The target is the Trm112p-like protein from Viridiplantae.

Target sequence: MRLLTHNMLACNIKGVTKGFPLGIEHTRLETKESELNADFLRHIFPKLDWKAFHEAAQSVGVNNIPDQVEPVMLDDDEFLRKFHHALLEVHLEEGALICPETGRRFPVTKGVPNMLLNEDEV

Starting nanobody binder, numbered sequentially like the target: EVQLVESGGGLVQPGGSLRLSCVGSGRTIILYDMGWYRQAPGQEPEFLARIELEGTTEYADSVKGRFTISRDLAKSTVYLQMDYLKPEDTAVYYCNADTVELGSDAWGQGTQVTVSS

This is the structural model for those sequences.
């Protein structure tokens, strides 16, 4: 699971109002290289919750992401490389996503989070 | 959840061209690996082309050099440009949005392409 996917996920348990961002517990991380696409990164940037992304990056050991981004930084190749690496190249393979309100655990197995809710949670 | 609507199918002569469109709604397609498949009656679905979320493209050998996948992220649209069409290309064409990391797919309802004189 990449951090782009993490930025799209929330706890949808009935009555939860602060189910985003999910906490990350990791037992296995992998780096998988991919081609940098600057136009994609510039397009996705305004669609991300940057605070959530920055916190998620830190929780997986990526500490070189700034907590705020000025528009001019999207033209900086070094920033784009750091952004690309954190967003798309770091993979959570084993671990869990944690609801910040309830502590409900959503296991991640082979890079796939299980976000299914129990009957009493819907 | 993304909802997909294909368009641009129709009747075309052998050697002709068509451009299929797939519009995503409900969620932007930028978050997905996007693909095109086709199915002729009584056949298994055939993979044609994929554009990965970061922009890398892949083609089936059967269409390489004739078909081109592209996207317009601002319009939430994926295209399949089909050139040098043959009668064997007659099928229903489906757009797919793959949330690879969530193990689920979204599919359009399909658009008919008929290649005949």
């Amino acid at each position: 699971m990449r951090l782009l996917t993490h930025n799209m996920l929330a706890c949808n348990i009935k009555g939860v109002t602060k189910g985003f961002p999910l906490g990350i517990e990791h037992t296995r991380l992998e780096t998988k290289e991919s081609e940098l696409n600057a136009d994609f990164l510039r397009h996705i940037f305004p669609k991300l919750d940057w605070k959530a992304f920055h916190e998620a990056a830190q929780s997986v050991g990526v500490n070189n992401i700034p907590d705020q981004v000025e528009p001019v930084m999207l033209d900086d190749d070094e920033f784009l490389r750091k952004f690309h690496h954190a967003l798309l190249e770091v993979h959570l393979e084993e671990g869990a996503l944690i609801c910040p309100e309830t502590g409900r655990r959503f296991p991640v197995t082979k890079g796939v989070p299980n976000m299914l809710l129990n009957e009493d949670e819907v | 959840e993304v909802q997909l609507v294909e368009s641009g199918g129709g009747l075309v002569q052998p050697g002709g061209s068509l451009r299929l469109s797939c519009v995503g709604s409900g969620r932007t397609i930028i978050l997905y690996d996007m693909g095109w498949y086709r199915q002729a009656p009584g056949q298994e679905p055939e993979f044609l082309a994929r554009i990965e979320l970061e922009g890398t493209t892949e083609y089936a050998d059967s269409v390489k050099g004739r078909f081109t996948i592209s996207r317009d992220l601002a319009k939430s649209t994926v295209y399949l440009q089909m050139d040098y069409l043959k009668p064997e290309d007659t099928a229903v064409y489906y757009c797919n949005a793959d949330t690879v990391e969530l193990g689920s797919d979204a599919w359009g309802q399909g658009t008919q392409v008929t290649v005949s004189s």

All structures and binding effects described here, however plausible, are computed rather than measured.

## Trial 1

Problem: Is Thr28Ile/Glu54Phe/Leu102Gln, one replacement in each of the binder's CDR loops, expected to keep, gain or lose binding?

Solution: It likely loses binding relative to the parent sequence (the best design so far), which stands. Neither docks convincingly, so no individual replacement can be blamed.

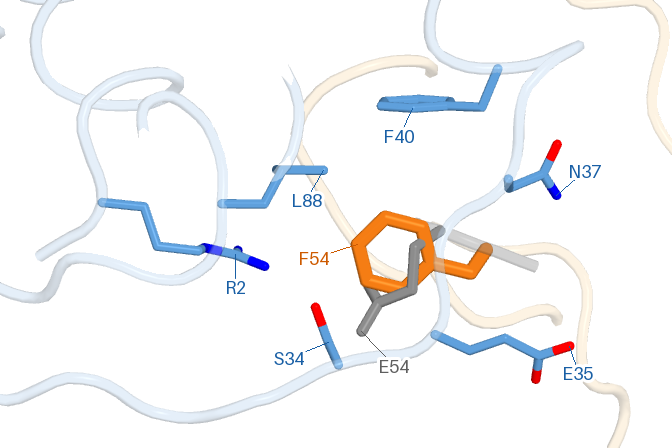
Glu54Phe near target Arg2, Glu35 and Phe40, with the old side chain gray, the new one orange and target residues blue. Only one of the repeated predictions is pictured each time, with dashes for its possible hydrogen bonds; the discussion ignores those that don't recur across predictions.

## Trial 2

Problem: Would you expect Leu102Arg, in CDR3, to destabilise the complex?

Solution: Yes, the complex is likely destabilised, and the parent stays. A hydrophobic side chain becomes long and positive, but there is no reliable pose to explain the loss.

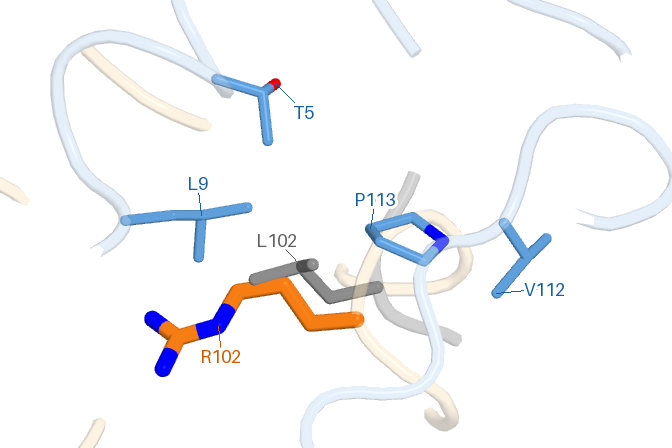
Leu102Arg near target Thr5, Leu9, Val112 and Pro113.

## Trial 3

Problem: Does Ile30Phe/Gly55Ser/Leu102Trp, spanning all three loops, lose affinity?

Solution: Yes, predicted affinity falls, so the set is dropped. Adding two aromatic side chains and a hydroxyl leaves the binder's placement uncertain.

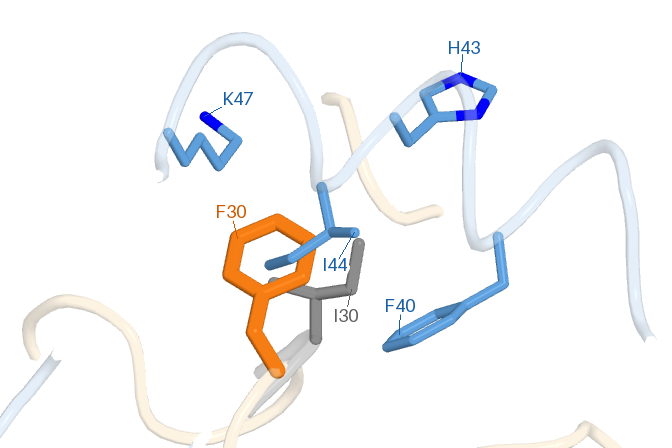
Ile30Phe near target Phe40, His43, Ile44 and Lys47.

## Trial 4

Problem: Does Thr28Ser, in CDR1, enhance binding?

Solution: No, predicted binding is essentially unaltered. Serine, one methyl group smaller, now rests against target Lys47, but this contact brings no clear benefit and Thr28 stays.

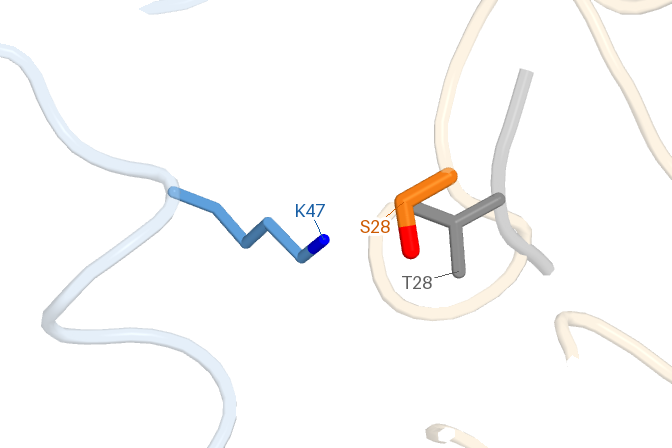
Thr28Ser beside target Lys47.

## Trial 5

Problem: Would Glu101Gln, in CDR3, make the binder better?

Solution: Probably not; it looks worse, and the parent is kept. Glutamine preserves length while removing negative charge. The charge may matter, although neither model offers dependable contacts.

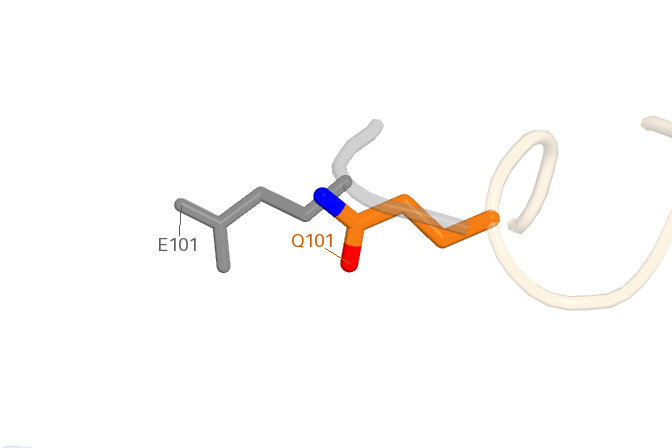
Glu101Gln, with the old binder laid onto the new pose and no target residue close enough to draw.

## Trial 6

Problem: Arg27Met/Ile30Leu/Glu54Trp, in CDR1 and CDR2, would impair recognition of the target. True?

Solution: True, recognition is predicted to suffer, and none is retained. Two charged residues become hydrophobic, yet docking stays unresolved and the three effects cannot be separated.

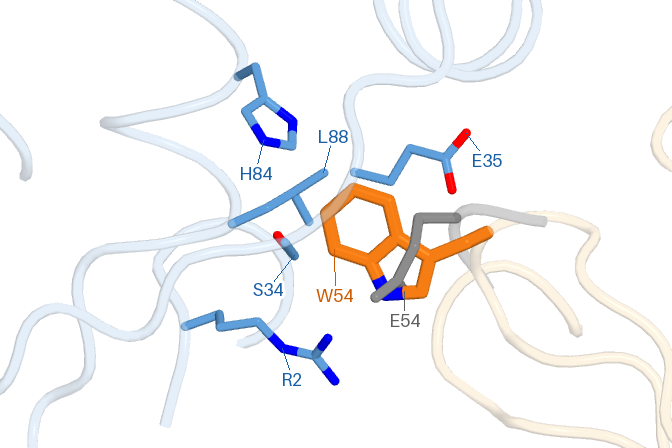
Glu54Trp near target Arg2, Ser34, Glu35, His84 and Leu88.

## Trial 7

Problem: Is Leu102Ile expected to keep, gain or lose binding?

Solution: It likely loses binding, so Leu102 remains. Only the side chain's branch point moves, suggesting that shape matters here, though no trustworthy pose confirms it.

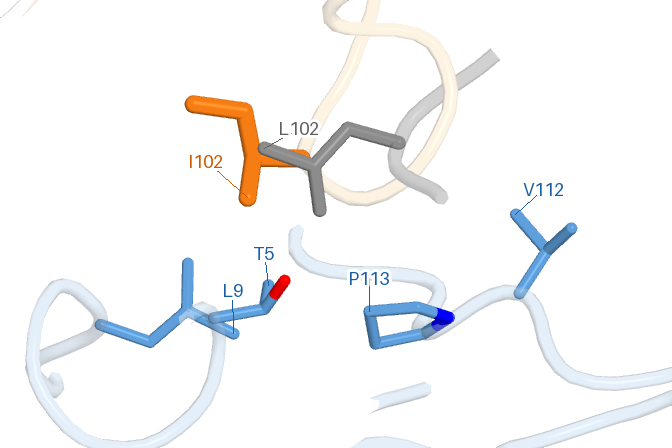
Leu102Ile near target Thr5, Leu9, Val112 and Pro113.

## Trial 8

Problem: Would you expect Leu53Tyr, in CDR2, to destabilise the complex?

Solution: Yes, it is likely destabilised, and the parent stands. The ring may be too bulky, but the binder's position is too uncertain to tell.

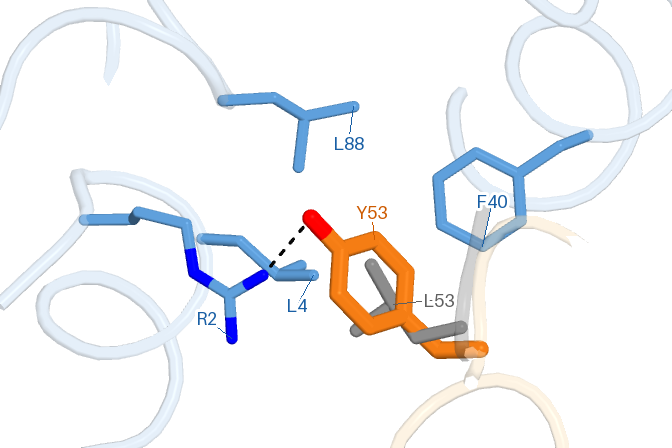
Leu53Tyr near target Arg2, Leu4, Phe40 and Leu88.

## Trial 9

Problem: Does Leu53Ile/Glu54Gln/Glu101Asp, in CDR2 and CDR3, lose affinity?

Solution: No, predicted affinity rises greatly, and this becomes the parent sequence. A defined interface appears. Binder Ile53 lies against target Phe40, and the backbone of Gln54 hydrogen-bonds to target Asn37.

Binder Asp101 nestles against target Met1, Arg2 and Thr5, forming a salt bridge with Arg2 and hydrogen bonds to the Arg2 backbone and Thr5. A carboxylate suits this cluster of positive charge and hydrogen-bond donors, but this trial alone cannot divide the credit.

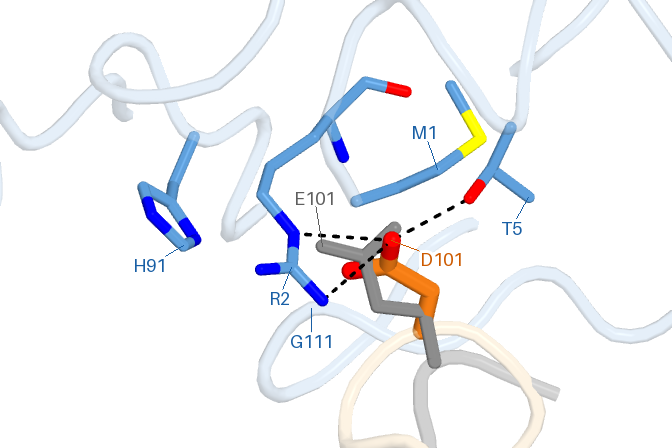
Glu101Asp near target Met1, Arg2 and Thr5.

## Trial 10

Problem: Does Asp105Thr, in CDR3, enhance binding?

Solution: Yes, it enhances predicted binding and joins the parent sequence. Neither side chain touches the target consistently, so contacts do not explain the gain. An effect on loop shape or overall charge is possible.

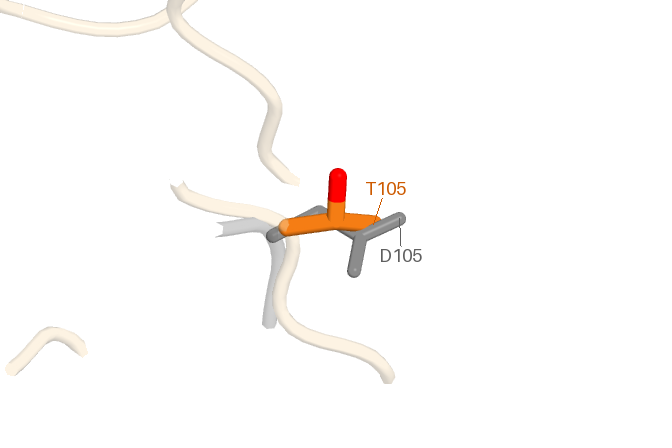
Asp105Thr, with no target residue close enough to draw.

## Trial 11

Problem: Would Asp101Glu, restoring the original residue, make the binder better?

Solution: Probably not; it looks far worse, and Asp101 stays. Glutamate keeps the salt bridge and both hydrogen bonds but no longer packs against target Thr5. Binder Leu31 also loses Thr5, and binder Thr56 loses its hydrogen bond to target Glu35. The extra methylene seemingly shifts the binder, so length matters as well as charge.

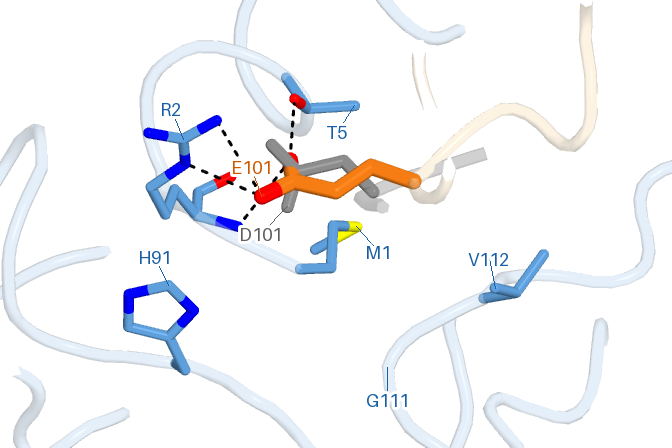
Asp101Glu near target Met1, Arg2 and Thr5.

## Trial 12

Problem: Ile53Trp would impair recognition of the target. True?

Solution: True, predicted recognition is severely impaired, and Ile53 is retained. Isoleucine sits against target Phe40, whereas tryptophan leaves no credible pose. Together with the earlier tyrosine, this suggests too little room for an aromatic ring.

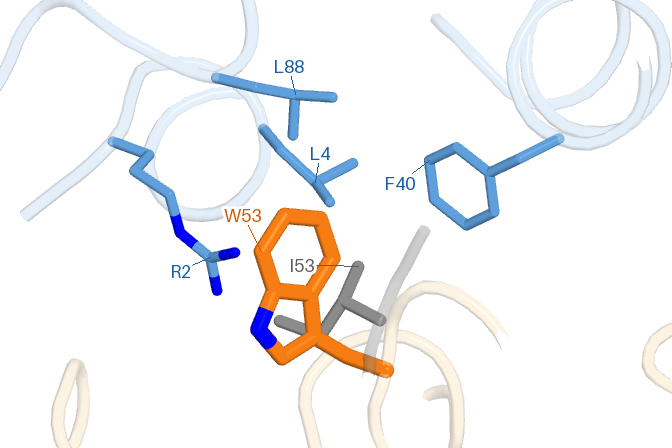
Ile53Trp near target Arg2, Leu4, Phe40 and Leu88.

## Trial 13

Problem: Is Ile30Phe alone, in CDR1, expected to keep, gain or lose binding?

Solution: It likely keeps binding about level, so the parent stands. Isoleucine touches target Phe40, Ile44 and Lys47; phenylalanine gives up Phe40 but reaches Leu4 and Met8. One set of hydrophobic contacts apparently substitutes for another.

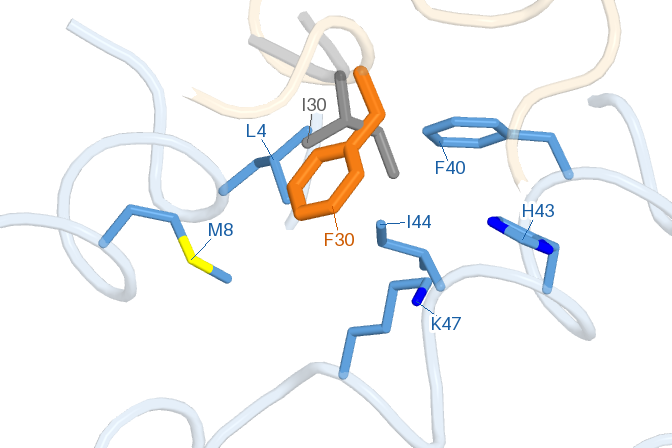
Ile30Phe among target Leu4, Met8, Phe40, Ile44 and Lys47.

## Trial 14

Problem: Would you expect Thr28Leu to destabilise the complex?

Solution: No, the complex is likely much more stable, and Leu28 is carried forward. Threonine only grazes target Met8, while leucine packs against it, and binder Arg27 gains a hydrogen bond to the Met8 backbone. The longer, nonpolar side chain probably suits methionine and helps seat CDR1.

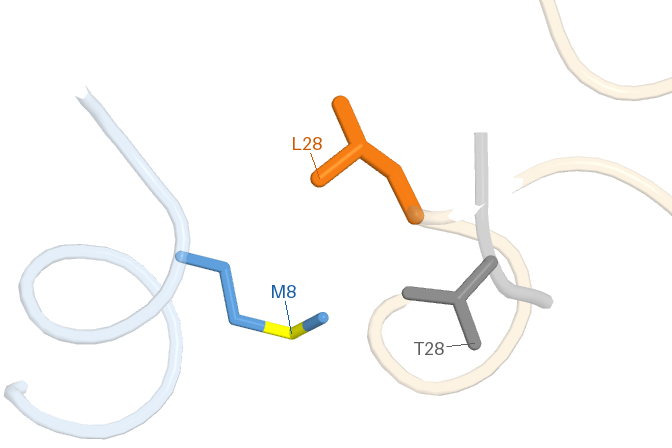
Thr28Leu beside target Met8.

## Trial 15

Problem: Does Gly55Pro, in CDR2, lose affinity?

Solution: Yes, predicted affinity drops, so Gly55 stays. Glycine just brushes target Asn37. Proline presses against both Glu35 and Asn37, but the backbone hydrogen bond from binder Gln54 to Asn37 disappears. The rigid ring may distort the loop, costing more than the added packing returns.

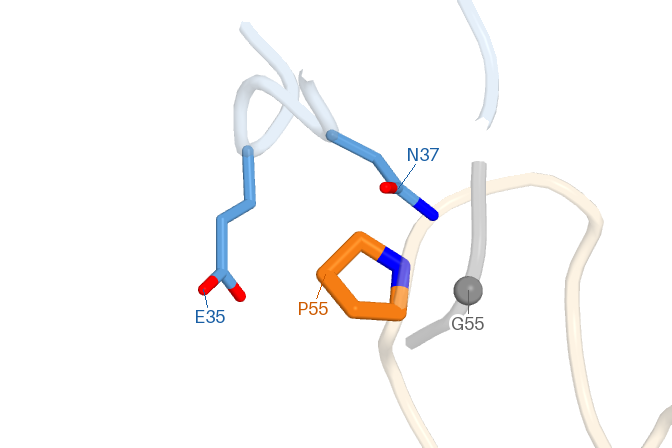
Gly55Pro beside target Glu35 and Asn37.

## Trial 16

Problem: Does Asp101Leu enhance binding?

Solution: No, it sharply reduces predicted binding and is discarded. Leucine's side chain cannot reproduce aspartate's salt bridge and hydrogen bonds with target Arg2 and Thr5, and docking becomes unreliable. That polar network probably anchors the complex.

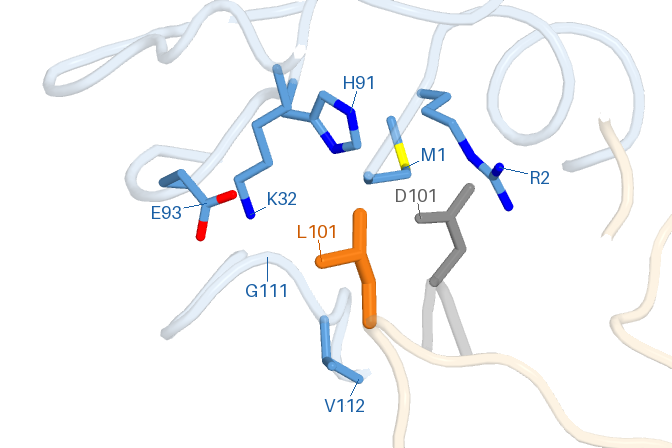
Asp101Leu, laid onto the earlier design's pose, near target Met1, Arg2 and His91.

## Trial 17

Problem: Would Leu31Ser, in CDR1, make the binder better?

Solution: Probably not; it looks much worse, and Leu31 remains. Leucine covers target Leu4, Thr5 and Met8, while serine reaches only Met8. Binder Ile30 loses its packing on Met8, and Arg27 its hydrogen bond there. A new contact between binder Leu102 and target Pro113 does not compensate. Leucine's hydrophobic bulk appears to support the surrounding loop.

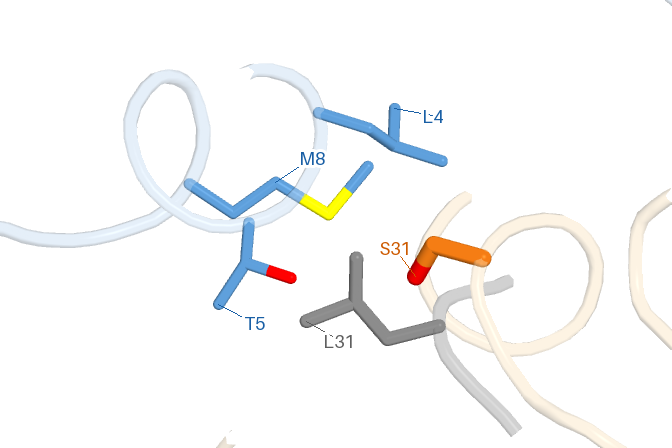
Leu31Ser beside target Leu4, Thr5 and Met8.

## Trial 18

Problem: Val100Asp, in CDR3, would impair recognition of the target. True?

Solution: Not true; predicted recognition stays roughly steady, and the parent is kept. Both residues merely skim target Gly111 and Val112, which may explain why a charge is tolerated. Binder Leu102 loses contact with target Thr5 at little apparent cost.

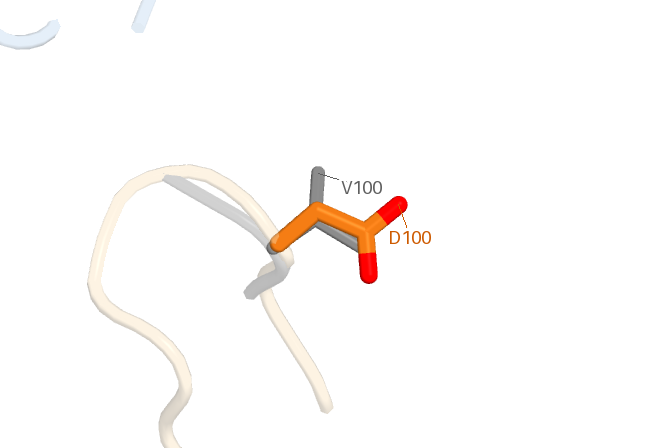
Val100Asp, with no target residue close enough to draw.

## What the predictions favor

The best design carries Thr28Leu/Leu53Ile/Glu54Gln/Glu101Asp/Asp105Thr. It has a confidently modelled interface and is predicted to bind far better than the start.

Final sequence: EVQLVESGGGLVQPGGSLRLSCVGSGRLIILYDMGWYRQAPGQEPEFLARIEIQGTTEYADSVKGRFTISRDLAKSTVYLQMDYLKPEDTAVYYCNADTVDLGSTAWGQGTQVTVSS

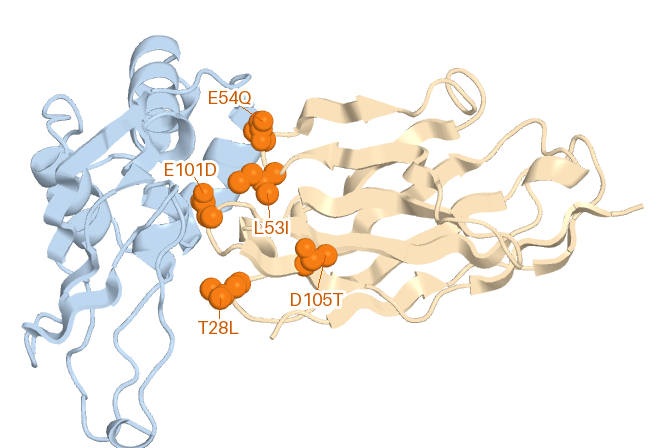
The final complex, with the target pale blue, the binder pale orange and side chains that differ from the start as orange spheres.

The predictions favor a short, negative side chain at binder position 101, where aspartate engages target Met1, Arg2 and Thr5. They also favor hydrophobic cover for the target's helical surface. Binder Leu28 meets Met8, Leu31 spans Leu4, Thr5 and Met8, and Leu102 touches Thr5 and Leu9. Binder Ile30 contacts target Met8, Phe40 and Ile44, while Ile53 and framework Leu73 meet Phe40, with Leu73 also reaching His43.

Hydrogen bonds complete the modelled interface, joining binder Arg27 to the target's Met8 backbone, the binder's Gln54 backbone to target Asn37, and binder Thr56 to target Glu35. Threonine is preferred to aspartate at binder position 105, for reasons the contacts leave open.

In the binder, phenylalanine at 30 and aspartate at 100 are tolerated without gain. The predictions argue against a longer or uncharged residue at 101, aromatic bulk at 53, a small polar residue at 31 and proline at 55. Arginine and isoleucine at 102 are also disfavored, although both were tried before a reliable pose emerged.